Q: The target is a Mu-like prophage FluMu N-terminal domain-containing protein from Alteromonadaceae, possibly just one domain of it: MGHGVGPLQEPDMSETTDLTEYECVEPVSHNQKKYLPGAPISLSGKDAAPLLEIKAIKAPDVKTEPVAPVLSELEQLLAVIPDVIEDKANLTGSGLPLVEALTDAVGFDVSADMRNEAWTAFQAKDAE

The starting binder is a nanobody: QVQLVESGGGLVQAGDSLRLSCAASGRTRSIILMAWFRQAPGKEREFVAAITAVGGNTYYADSVRGRFTISKDNAKNTVNLRMNSLKSEDTAIYYCAAITRPNNLNLYRPEAYDYWGQGTQVTVSS

Where do they meet?

A: Mainly along the target's helical residues from Glu75 to Glu86, the loop from Ala68 to Ser72, and the stretch from Phe122 to Glu128. Numbering is sequential along each chain, with no antibody scheme. All structures and binding outcomes here are computed, not measured.

Q: The first trial changes binder Ile31 to Val and Ile32 to Phe, in CDR1. What happens?

A: Predicted affinity falls sharply, and no reliable pose emerges. In the baseline, the best design so far, Ile31 only grazes target Lys125, but Ile32 nestles against target Leu71, Glu75, Leu78 and Ala79. An aromatic ring may be too bulky there, though neither substitution is tested alone.

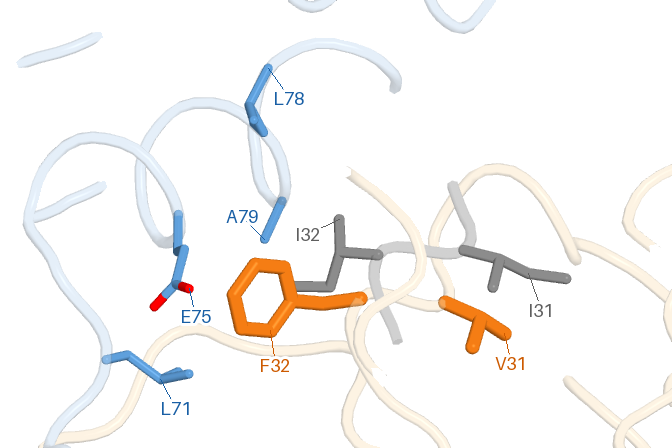
Ile31 to Val and Ile32 to Phe near target Leu71, Glu75, Leu78 and Ala79, with old side chains gray, new ones orange and target residues blue. The close-ups each come from a single predicted structure, whose polar contacts are dashed; only those that persist from model to model count as bonds in the text.

Q: What about Ser30 to Gly in CDR1, with Asn106 to Ile in CDR3?

A: The pair is predicted to be very harmful. Ser30 starts out brushing target Pro82, and Asn106 rests on target Ala68. The variant cannot be placed with confidence, and those modest contacts leave the reason unclear.

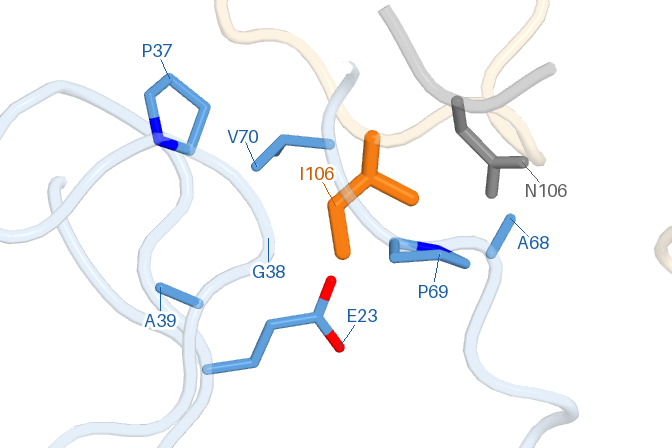
Asn106 to Ile, with target Ala68, Pro69 and Val70.

Q: And Ile32 to Ser, with Leu105 to Trp in CDR3?

A: This variant is predicted to bind far worse, again without a dependable pose. Small, polar serine probably cannot replace isoleucine's packing around target Leu71 and Leu78. Tryptophan may also contribute, adding bulk where Leu105 only skims target Pro69 and Val70.

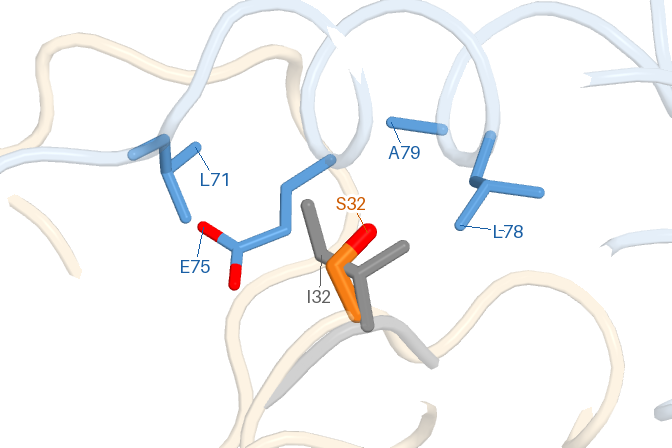
Ile32 to Ser, overlaid on the baseline pose, with target Leu71, Glu75, Leu78 and Ala79.

Q: How does Tyr108 to Phe, in CDR3, fare?

A: It is predicted to be neutral, so the baseline stays. Either ring lies against target Pro69, suggesting that the hydroxyl adds little.

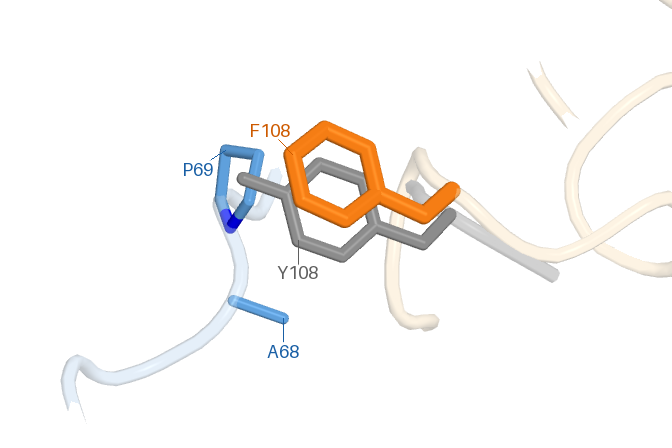
Tyr108 to Phe beside target Ala68 and Pro69.

Q: What comes of Thr52 to Arg and Ala53 to Asp, in CDR2?

A: The modelled interaction gets stronger, and both substitutions enter the baseline. Thr52 hardly reaches target Glu75, whereas arginine packs against it, forms a salt bridge with it and hydrogen-bonds to the backbone of target Val70. Asp53 replaces alanine's simple packing on target Lys125 with a salt bridge, although binder Val54 loses touch with that lysine. Each new charge meets its opposite, which plausibly explains the joint gain.

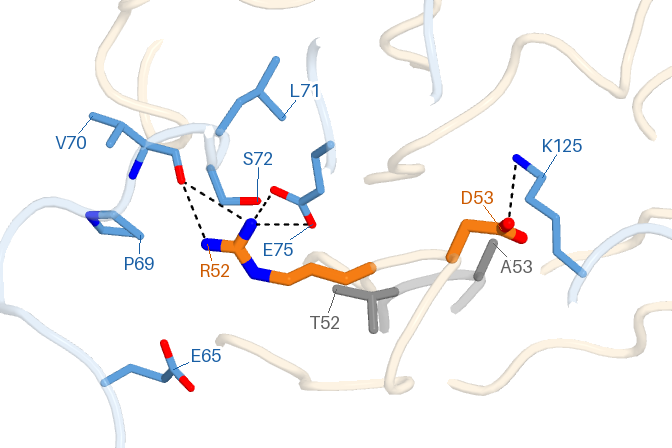
Thr52 to Arg and Ala53 to Asp, with target Val70, Glu75 and Lys125.

Q: Suppose Arg52 goes back to Thr, while Thr100 in CDR3 changes to Val?

A: Predicted affinity drops steeply. Threonine still touches target Glu75, but the salt bridge and the bond to target Val70 disappear. Position 100 remains barely in contact with target Ala79. Elsewhere, binder Ile32 leaves target Leu71, while binder Val54 and Pro102 pick up packing. Losing arginine is the likely cause, but valine's effect is not separated.

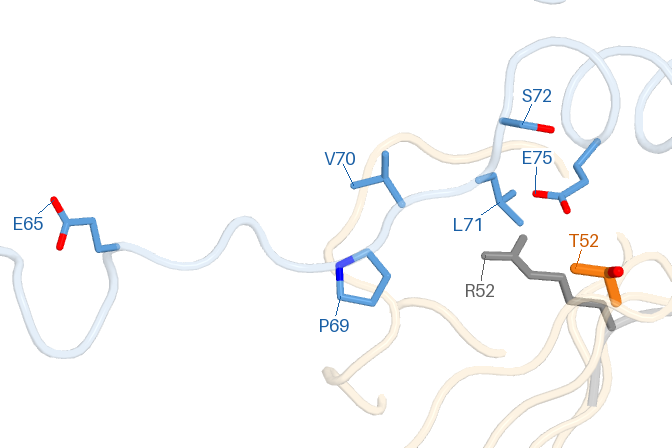
Arg52 to Thr, with target Val70, Leu71 and Glu75.

Q: What do Arg29 to Gly and Ile31 to Tyr do in CDR1?

A: They are predicted to be strongly deleterious. Glycine keeps the backbone hydrogen bond to target Lys125 but loses arginine's packing on target Phe122 and its salt bridge with target Asp126. Tyr31 lacks the backbone bond that Ile31 makes to Lys125 in this baseline. Binder Ile32 and Val54 also leave target Leu78, and binder Asn104 loses its bond to target Gln76, so the disturbance spreads beyond CDR1.

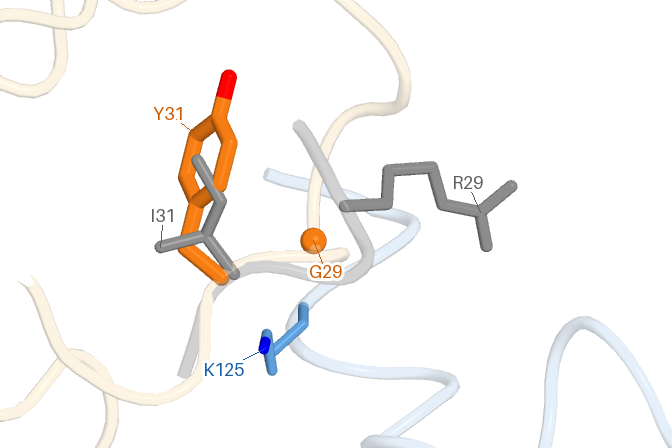
Arg29 to Gly and Ile31 to Tyr near target Lys125, with the old binder overlaid on the new pose.

Q: And Thr100 to Asn by itself?

A: This is predicted to be helpful, and it is carried forward. Like threonine, asparagine scarcely touches target Ala79, so its own contacts offer no explanation. However, binder Arg29 now packs against target Pro82, and binder Ser30 hydrogen-bonds to the Ala79 backbone. The benefit may come indirectly, through how CDR1 settles on the helix.

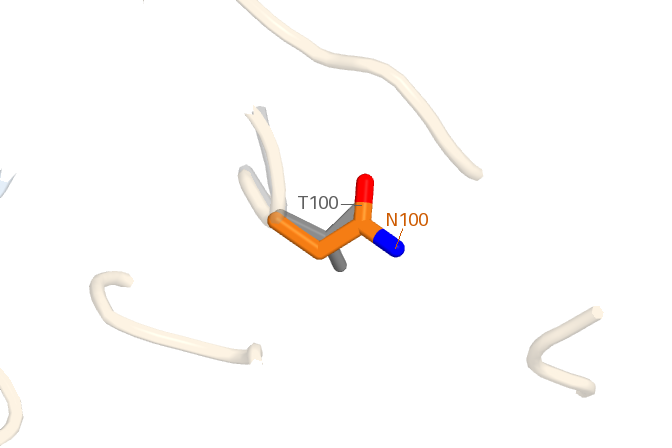
Thr100 to Asn, with the old binder overlaid on the new pose and no target residue close enough to draw.

Q: What follows from Arg27 to Glu in CDR1, plus Arg52 to Gln?

A: The design is predicted to bind much worse, and its pose becomes uncertain. Baseline Arg27 forms salt bridges with target Asp83 and Glu86, which would probably repel glutamate. Neutral glutamine cannot reproduce the salt bridge from Arg52 to target Glu75. Either change could be responsible.

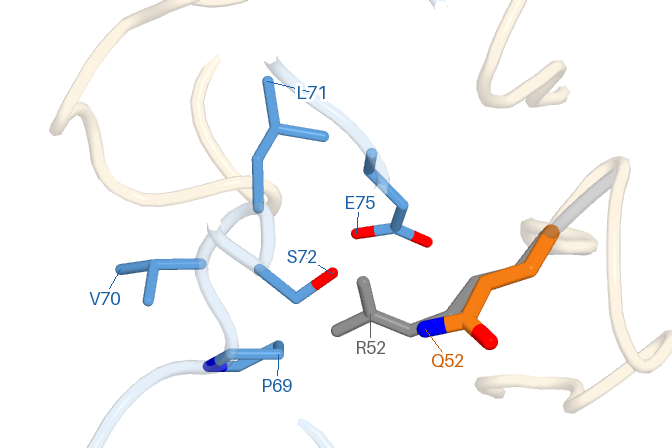
Arg52 to Gln, overlaid on the baseline pose, with target Val70 and Glu75.

Q: How about Asp53 to Glu with Tyr108 to Met?

A: Together they are predicted to be harmless but bring no gain, so neither is kept. The longer glutamate packs against target Lys125 without the salt bridge and approaches the like charge of target Glu128. Methionine retains target Pro69 but not Ala68, and binder Ile31 loses its backbone bond to Lys125. These contacts appear dispensable here, unless something offsets their loss.

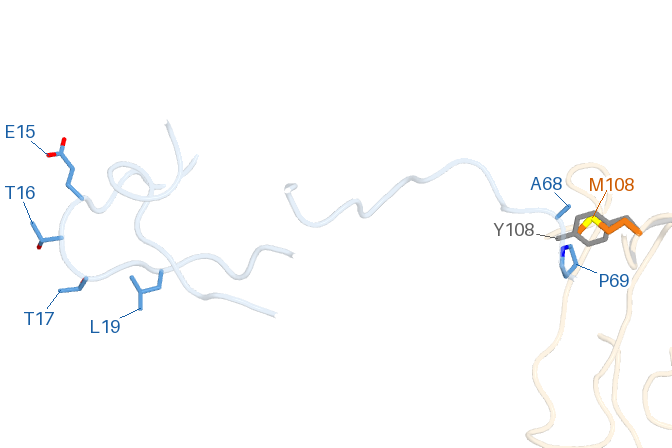
Tyr108 to Met, with target Ala68 and Pro69.

Q: What happens with Ile32 to Leu and, in CDR3, Leu107 to Pro?

A: The modelled interaction gets far weaker, with no trustworthy pose. Leu107 lies along target Pro69, Val70 and Leu71 and makes a backbone-to-backbone hydrogen bond with Pro69. Proline has no amide hydrogen and restricts the backbone, so it could break that pairing. Leucine's different branching might also fit poorly where Ile32 meets target Leu71 and Leu78.

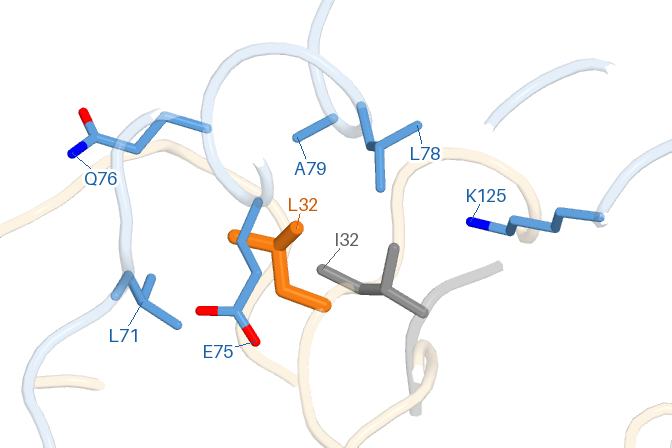
Ile32 to Leu among target Leu71, Glu75, Leu78 and Ala79.

Q: And Ile31 to His with Tyr108 to Leu?

A: Predicted affinity falls a long way. The pose shifts, position 31 loses its backbone bond to target Lys125, and binder Ser30 loses its bond to target Ala79. Leu108 keeps target Pro69 but not Ala68. Since methionine does likewise in a neutral variant, histidine is the likelier cause, though this remains an inference.

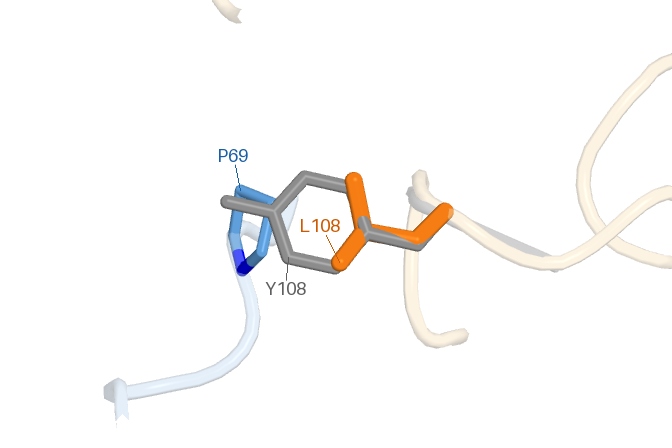
Tyr108 to Leu beside target Pro69, with the old binder overlaid on the new pose.

Q: Does Leu105 to Glu make a difference?

A: Predicted affinity is essentially unchanged, and the baseline stands. Both side chains only brush target Pro69 and Val70, so this peripheral position apparently has room for a charge.

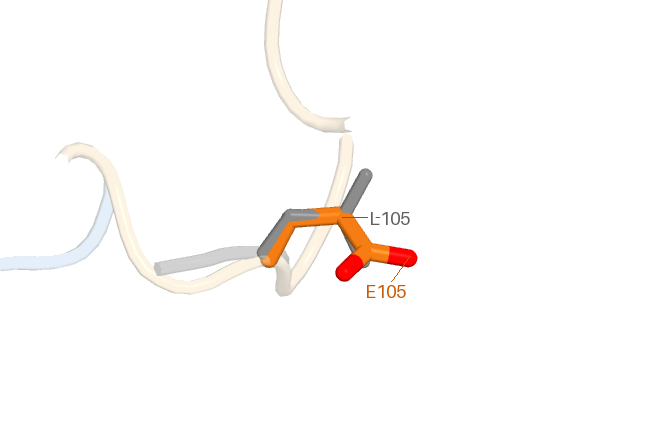
Leu105 to Glu, with no target residue close enough to draw.

Q: What about Arg29 to Ser alone?

A: It is predicted to be highly deleterious. Serine makes a backbone hydrogen bond to target Lys125, but the salt bridge with target Asp126 and the packing on target Pro82 vanish, as does binder Ser30's bond to target Ala79. Arginine's reach and charge seem to matter, consistent with the earlier glycine variant.

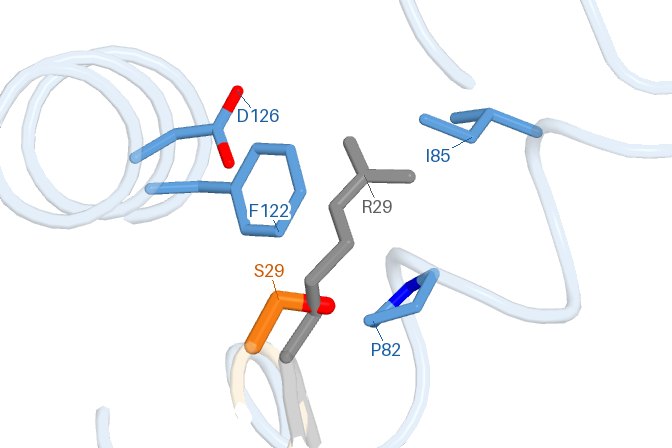
Arg29 to Ser, with target Pro82, Phe122 and Asp126.

Q: And Ser30 to Thr?

A: The variant is predicted to bind worse. Serine's hydrogen bond to the target Ala79 backbone gives way to threonine packing on target Pro82, which binder Arg29 no longer contacts. The extra methyl group may crowd this spot.

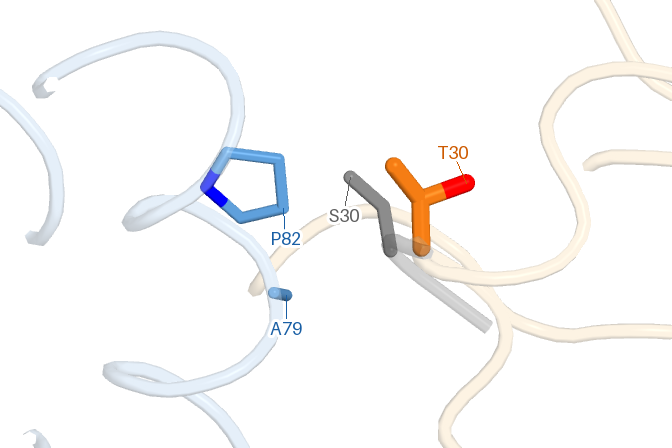
Ser30 to Thr beside target Ala79 and Pro82.

Q: Which design comes out best overall?

A: The one carrying Thr52 to Arg, Ala53 to Asp and Thr100 to Asn. It has a confidently modelled interface and is predicted to bind far better than the start: QVQLVESGGGLVQAGDSLRLSCAASGRTRSIILMAWFRQAPGKEREFVAAIRDVGGNTYYADSVRGRFTISKDNAKNTVNLRMNSLKSEDTAIYYCAAINRPNNLNLYRPEAYDYWGQGTQVTVSS

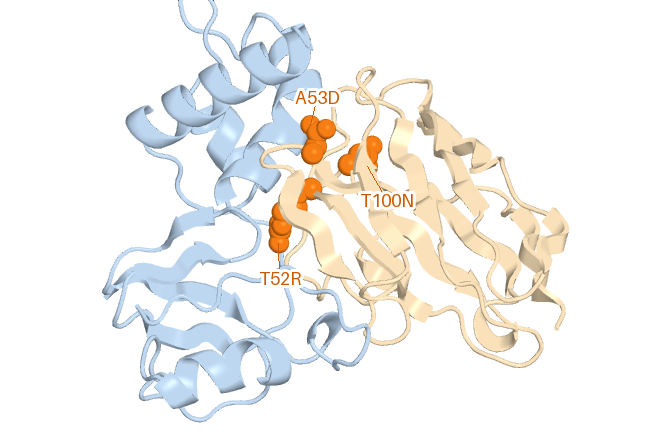
The final complex, with the target pale blue, the binder pale orange and side chains that differ from the start as orange spheres.

Q: So what does this target want from a binder?

A: The predictions favor positive charges facing its acidic residues: binder Arg29 at target Asp126, Arg52 at Glu75, and Arg27 at Asp83 and Glu86. Only Arg29 is tested alone. Binder Asp53 complements target Lys125, though glutamate is tolerated alongside Met108.

They also favor aliphatic packing, with binder Ile32 against target Leu71 and Leu78, and binder Leu107 along the target's Pro69 loop. On the binder, small polar Ser30 suits the helix backbone, and Asn100 seems to help indirectly, while position 105 accepts glutamate and 108 accepts phenylalanine.

The predictions argue against shortening Arg29 or enlarging Ser30. Replacing Arg27, Ile31, Ile32, Arg52, Asn106 or Leu107 also looks risky, although that evidence comes entirely from paired substitutions.